Mutating a minibinder against a DUF1641 domain-containing protein

The target is a DUF1641 domain-containing protein from Enterobacterales.

Target sequence: MPAADIDVMWTKLLKEDAGSRKMILEEIHELIRDGEIETAKGMLRTLIKVTCGFPAISNEVGRNSKSIMRMLSPDTDPGVKAFMAVVKAAERQSLKML

Starting binder sequence: LSEEEKKRLYQWNFNVNKAQGKVLKKKFKAYVGPDSPKTKEAEKKIDEALAKIAARPEKAKEIVAEFLLDAEPLLIALGEAIERAKNQ

Predicted complex (target, then binder):
């Protein structure tokens, strides 16, 4: 069956191309600058899920994967420091995937 | 889930799909070219899919799946363009 799942499409497009990962990171940063935090959470979940995985983020920020996934769920209100630590970890982890 | 909660989740999902579409359009412009007929076709198909999701947010998953099948030749062309850029 063809890959009819958007996460499969993103996996194919992002894992082997750092330029593509930079583009999705730029959108996440723009959303954060614009105060569109809920949308940024969704984009960040997608990036993490299809590139480095939640365990890599968990190891870097010292929070379990379930807590990070909860933080990136709609209508949660994480602390700014905790949220930005996840953003920075996702940036570092996804960009070093070569 | 209440009707209010469903509305919020649908809006959240649409906003995420819209942002994904924006990134995909940027990728076509960057790798295939902003004036390429394939880029213009991809942008049109992305906008049509987003309009369908806006009209029927409960069907978003099915609409995205249909888009991925319909746009598959364009997505293959994008992947080939990305590979060409990596070899420079």
């Amino acid at each position: 069956m063809p890959a009819a799942d958007i996460d499969v499409m993103w996996t194919k497009l992002l894992k082997e191309d750092a330029g593509s990962r930079k583009m999705i990171l730029e959108e996440i940063h723009e959303l954060i600058r614009d105060g569109e935090i809920e949308t940024a959470k969704g984009m960040l979940r997608t990036l993490i899920k299809v590139t480095c995985g939640f365990p890599a983020i968990s190891n870097e920020v010292g929070r379990n994967s379930k807590s990070i996934m909860r933080m990136l769920s709609p209508d949660t209100d994480p602390g700014v420091k905790a949220f930005m630590a996840v953003v920075k970890a996702a940036e570092r982890q996804s960009l070093k995937m070569l | 889930l209440s009707e209010e909660e469903k509305k919020r989740l649908y809006q959240w999902n649409f906003n995420v799909n819209k942002a994904q579409g924006k990134v995909l359009k940027k990728k076509f412009k960057a790798y295939v070219g902003p004036d390429s007929p394939k880029t213009k076709e991809a942008e049109k198909k992305i906008d049509e899919a987003l309009a369908k999701i806006a009209a029927r947010p409960e069907k978003a998953k099915e609409i995205v799946a249909e888009f991925l099948l319909d746009a598959e030749p364009l997505l293959i062309a994008l992947g080939e363009a990305i590979e060409r850029a990596k070899n420079q």

All structures and binding effects described here are computed rather than measured.

1. The starting binder is the first working design, and the first candidate adds L1M. Binder Leu1 sits in the N-terminal loop and has no lasting contact with the target. Looking at L1M, the predicted binding verdict is neutral. Met1 does not engage the target either, which probably explains why this exchange of hydrophobic side chains goes unnoticed. Leu1 stays.

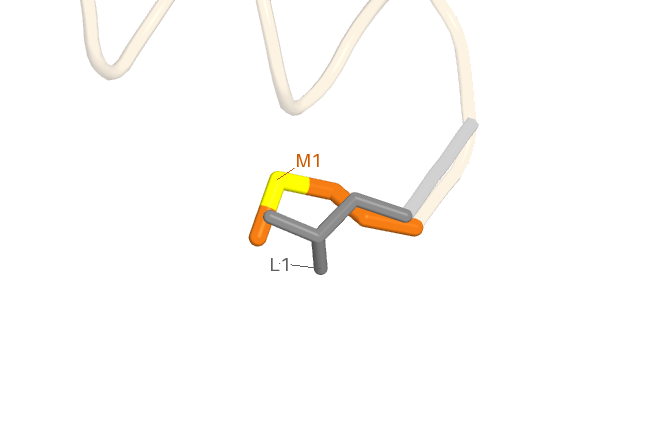
Close-up of L1M, with the old side chain gray and the new one orange; target residues, blue in these views, are too distant to appear here. The close-ups each come from a single predicted structure, whose polar contacts are dashed; the text follows the consensus of the predictions, so the two can differ.

2. A65Y puts a large aromatic ring on binder helix 3, where Ala65 rests against target Ala4. The mutation likely leaves complex formation unaffected. Tyr65 finds no stable partner, and the binder shifts: its Trp12, Asn13 and Asn17 gain contacts while its Val23, Lys27 and Val64 lose some. These changes may roughly cancel, and the mutation is not kept.

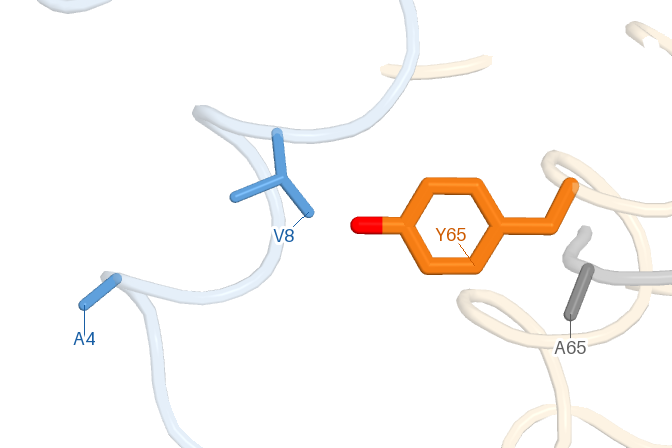
A65Y, shown with target Ala4 and Val8.

3. L69M changes a helix 3 leucine that makes no consistent contact with the target. Predicted consequence of L69M: preserved binding. Met69 only grazes target Pro2, and binder Leu24 picks up target Met9. A glancing touch on the target's N-terminal loop probably buries too little surface to matter, and the working design is unchanged.

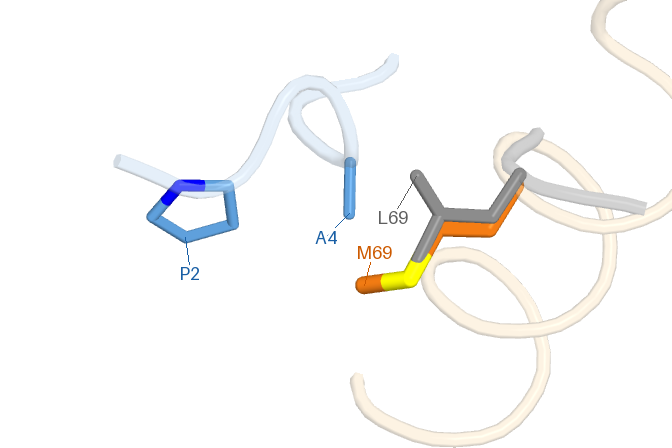
L69M, shown with target Pro2 and Ala4.

4. E83G removes a helix 3 glutamate that lies near another negative charge, target Glu16. For E83G, the computed binding verdict is neutral. Gly83 does not engage the target. The repulsion may have been weak to begin with, or its relief may be offset by glycine's poor fit in a helix. Glu83 is retained.

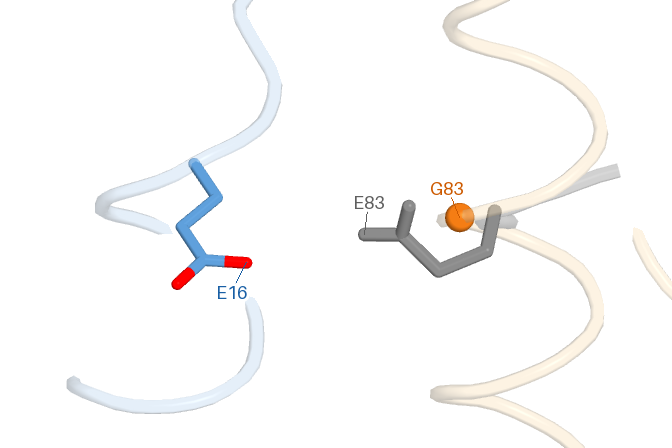
E83G, shown with target Glu16.

5. N17L replaces a polar residue on binder helix 1 with a hydrophobic one. Asn17 has no regular partner on the target. N17L is predicted to favor complex formation. Leu17 brushes target Ile6 and binder Leu24 gains target Met9, while binder Asn15 leaves target Thr39 and binder Leu68 leaves target Ala4. Leucine plausibly suits the nonpolar surface around target Ile6 and Met9, although so light a contact does not fully explain the gain. This candidate becomes the working design.

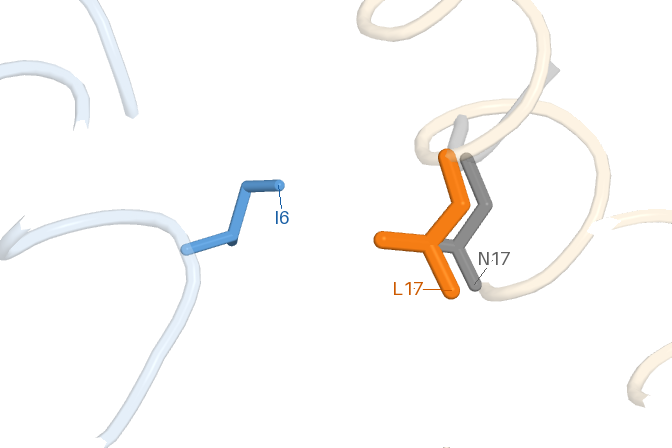
N17L, shown with target Ile6.

6. A42I enlarges an alanine on binder helix 2 that lies away from the target. Expected consequence of A42I: preserved binding. Ile42 is also out of reach. Elsewhere, binder Leu68 gains contacts while binder Leu78 and Lys86 lose some, apparently to no net effect. The working design keeps Ala42.

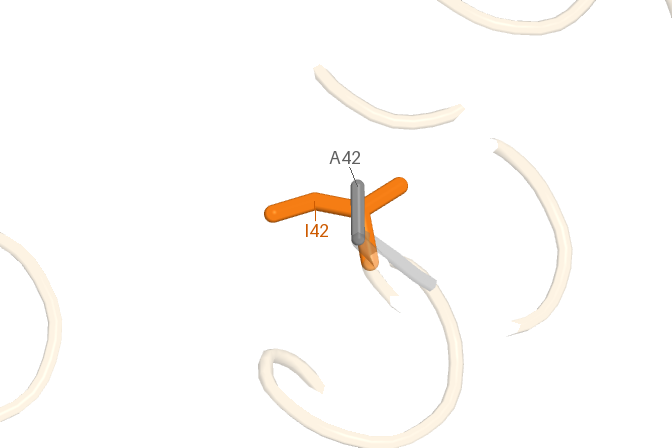
A42I, with no target residue near enough to draw.

7. R84K swaps one positive side chain for another on helix 3, where Arg84 does not engage the target. Looking at R84K, the modelled binding verdict is neutral. Lys84 has no partner either, so a substitution that conserves charge presumably changes little that the target can sense. It is not carried forward.

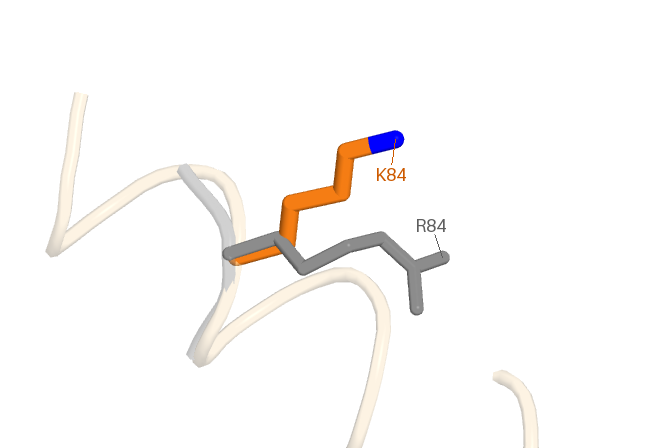
R84K, with no target residue close enough to show.

8. Q20I alters the middle of binder helix 1, where Gln20 lies against target Trp10 and Met43 and forms a hydrogen bond with target Thr46. In the prediction, Q20I likely disfavors complex formation. Ile20 keeps both hydrophobic partners and adds target Leu14, but it cannot make the hydrogen bond. The binder repositions, gaining contacts through its Trp12, Asn13 and Leu17 and losing others through its Val23, Leu24 and Val64. The extra packing seems not to repay the lost polar bond, so Gln20 stays.

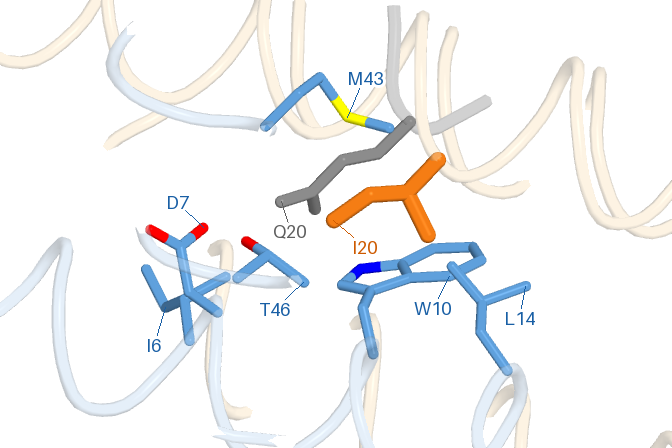
Q20I among target residues including Trp10, Leu14, Met43 and Thr46.

9. K86R sits near the end of helix 3, where Lys86 touches target Glu16 and donates a hydrogen bond to its backbone. Predicted consequence of K86R: preserved binding. Arg86 keeps both interactions and adds a salt bridge to the same glutamate. Charge pairs at the edge of an interface compete with water, which may be why this one adds so little. Lys86 remains.

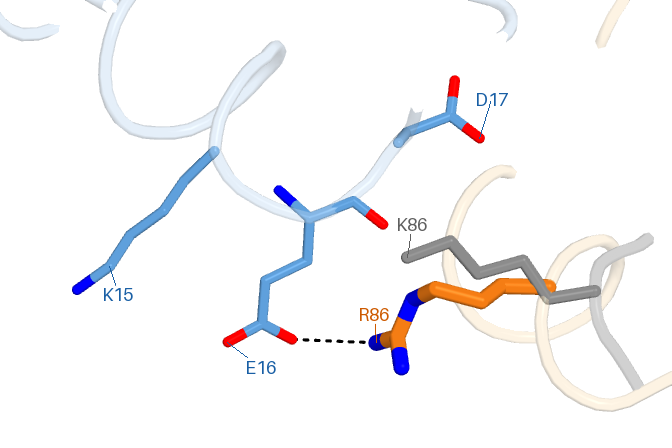
K86R, shown with target Lys15, Glu16 and Asp17.

10. Q20L puts leucine in place of binder Gln20, which contacts target Trp10 and Met43 and bonds to target Thr46. For Q20L, the predicted binding verdict is strongly unfavorable. Leu20 still meets the tryptophan and methionine, but the hydrogen bond is gone. As with isoleucine, binder Val23 loses target Trp10 and binder Leu24 loses target Met9. Both variants suggest that the glutamine amide satisfies the threonine hydroxyl and helps seat the helix. The candidate is dropped.

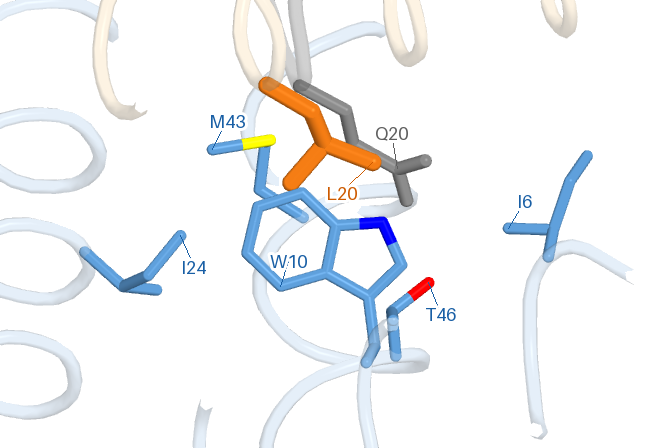
Q20L among target Ile6, Trp10, Ile24, Met43 and Thr46.

11. V64Y enlarges a helix 3 valine that leans on target Ile6. V64Y is expected to leave complex formation unaffected. Tyr64 lies against target Met9 and forms a hydrogen bond with its backbone. The binder moves, however, and its Leu24 trades target Met9 for Leu13, while its Leu9 and Leu68 each give up a contact. The ring appears to redistribute packing without improving it, and Val64 is kept.

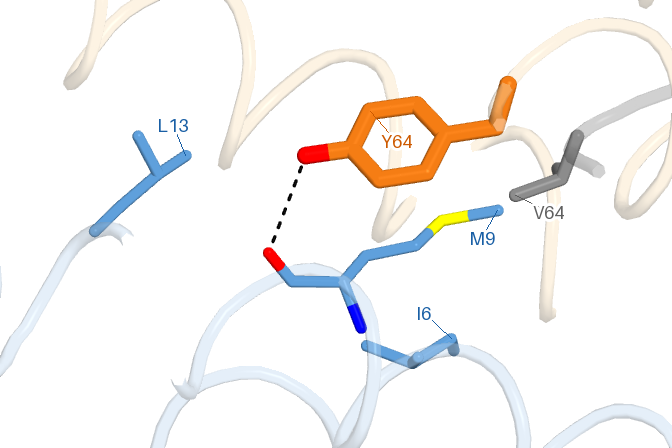
V64Y, shown with target Ile6, Met9 and Leu13.

12. L68F changes the helix 3 leucine that touches target Ala3, Asp5 and Met9. Computed consequence of L68F: preserved binding. Phe68 contacts target Met9 and Leu13, but binder Leu24 and Leu78 lose those respective partners, and binder Leu9 loses target Pro74. The ring may simply take over surface that other residues already covered. The working design keeps Leu68.

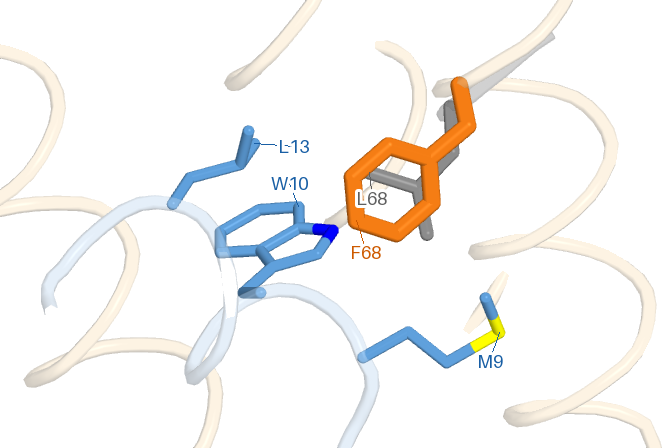
L68F with target Met9, Trp10 and Leu13, the old binder overlaid on the new pose.

13. L78Y introduces tyrosine farther along helix 3, where Leu78 sits against target Leu13. Looking at L78Y, the predicted binding verdict is unfavorable. Tyr78 still touches that leucine, but binder Lys86 loses both its packing and its backbone hydrogen bond with target Glu16, and binder Leu68 loses target Ala3. The bulkier side chain may prop this end of the helix away from the target. Leu78 stays.

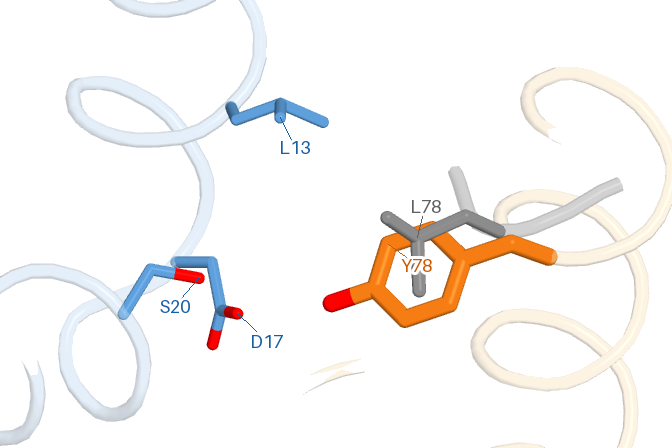
L78Y, shown with target Leu13, Asp17 and Ser20.

14. A30V adds bulk late in helix 1, where Ala30 only just reaches target Met23. The mutation likely leaves modelled complex formation unaffected. Val30 makes fuller contact with the methionine, and binder Lys26 now touches it too. The added burial may be too small to count, or may be offset by valine's lower helix propensity. Ala30 is retained.

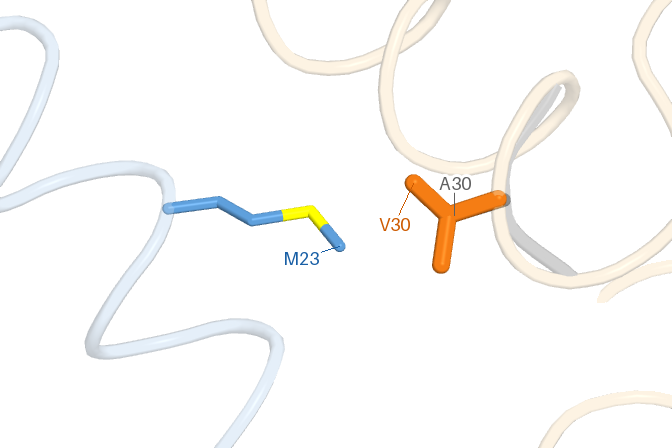
A30V, shown with target Met23.

15. K26Y replaces a helix 1 lysine that forms a salt bridge with target Glu30. Predicted consequence of K26Y: weakened binding. Tyr26 merely skims target Met23, and the salt bridge disappears. With Glu27 and Glu30 close together, this part of the target is acidic and probably suits a positive charge better than a loosely packed ring. The mutation is set aside.

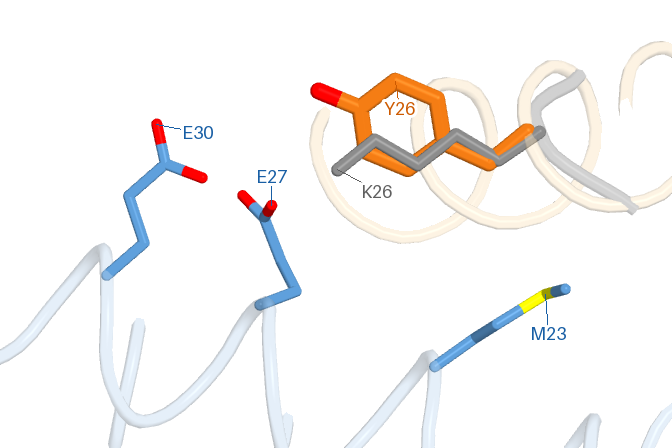
K26Y, shown with target Met23, Glu27 and Glu30.

16. A19L lengthens a helix 1 alanine that rests on target Met43. For A19L, the computed binding verdict is strongly unfavorable. Leu19 reaches target Glu27, Leu31 and Thr39 as well as Met43. Around it, binder Val16 loses target Thr39, binder Lys22 loses its salt bridge to target Glu30, and binder Val23 loses target Met23. Leucine probably acts as a wedge where the helices approach closely, so its added contacts may reflect crowding. Ala19 stays.

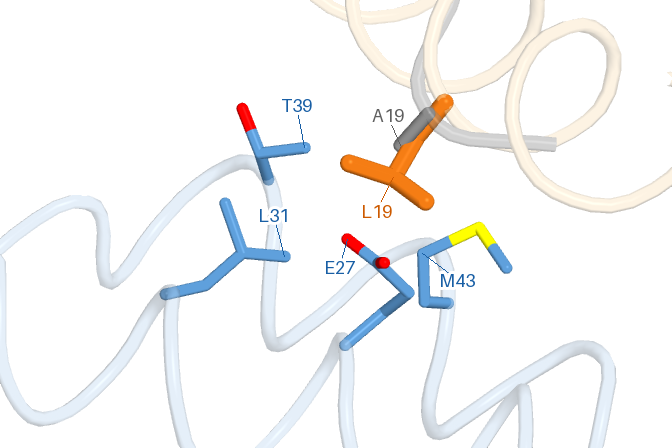
A19L among target Glu27, Leu31, Thr39 and Met43.

17. K27I changes a helix 1 lysine that lies against target Trp10, Leu13, Ser20 and Met23, with a hydrogen bond to that serine and a salt bridge to target Asp17. K27I is predicted to favor complex formation strongly. Ile27 keeps target Trp10, Ser20 and Met23 while giving up Leu13 and both polar bonds. Nearby, binder Ala30 settles onto target Met23 and binder Tyr31 onto target Asp17. Burying a charge in this largely nonpolar site probably costs more than its bonds return, and a compact hydrophobic residue may let the helix sit closer. This candidate, which also carries N17L, becomes the working design.

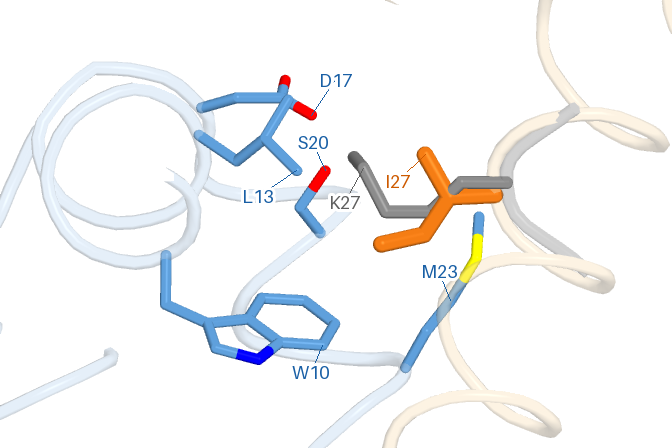
K27I among target Trp10, Leu13, Asp17, Ser20 and Met23.

18. W12N shrinks a tryptophan early in helix 1 that lies across target Glu38 and Pro74. Expected consequence of W12N: preserved binding. Asn12 makes only faint contact with target Glu38, Pro74 and Asp75. Binder Asn15 and Val16 gain target Thr39, while binder Lys26 loses its salt bridge to target Glu30. Either the ring contributes little despite its size, or the neighbors compensate. Trp12 is kept.

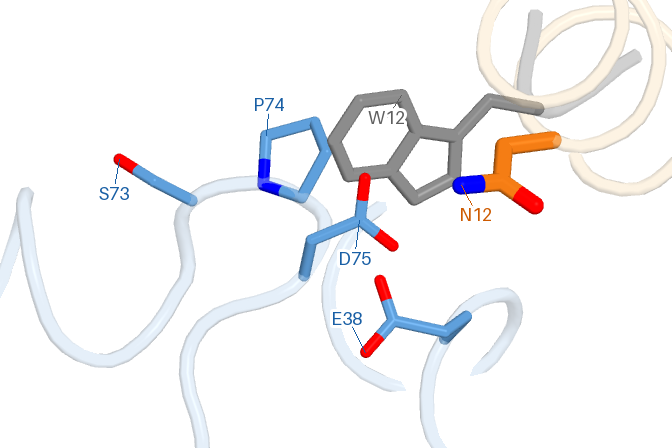
W12N, shown with target Glu38, Ser73, Pro74 and Asp75.

19. E72D shortens a helix 3 glutamate that touches target Pro2. Looking at E72D, the predicted binding verdict is neutral. Asp72 keeps the same charge and the same partner, although binder Leu68 loses target Ala4. A small change in reach seems to matter little beside this loop, and Glu72 remains.

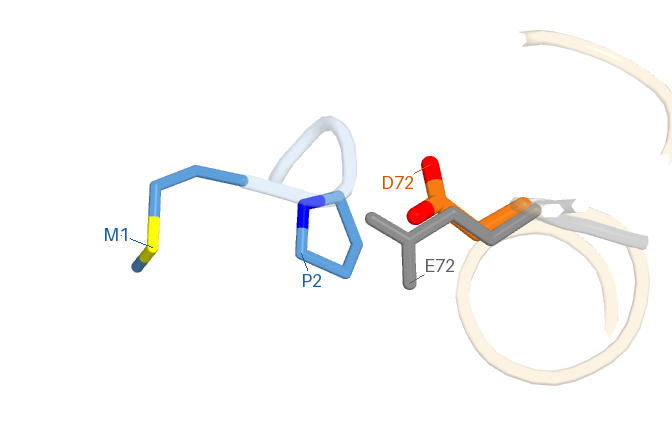
E72D, shown with target Met1 and Pro2.

The best design overall is candidate 17, which carries N17L and K27I. It is predicted to bind far better than the starting binder, and its interface is modelled with confidence.

Final binder sequence: LSEEEKKRLYQWNFNVLKAQGKVLKKIFKAYVGPDSPKTKEAEKKIDEALAKIAARPEKAKEIVAEFLLDAEPLLIALGEAIERAKNQ

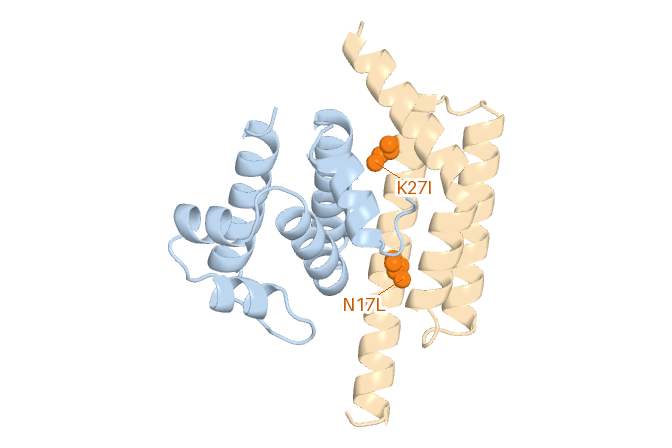
The whole final complex, with the target pale blue, the binder pale orange and the side chains changed by N17L and K27I as orange spheres.

The predictions favor a binder whose helix 1 fits closely against the hydrophobic surface around target Trp10, Met23 and Met43. On that helix they favor a small residue at position 19, a glutamine at 20 that can bond to target Thr46, and aliphatic side chains at 17 and especially 27. Binder Val23 lies in the same patch, though it is never varied. Alongside it, binder Lys22 and Lys26 pair with target Glu27 and Glu30, and the one substitution at 26 supports keeping a positive charge there.

Binder helix 3 covers target Ile6, Met9 and Leu13 through Val64, Leu68, Leu75 and Leu78. The predictions tolerate an aromatic ring at 64 or 68 but prefer leucine to tyrosine at 78. They also argue against added bulk at 19, a purely hydrophobic residue at 20 and a return to lysine at 27. Mutations far from the target, or those that add an isolated contact at the rim, bring no clear predicted gain.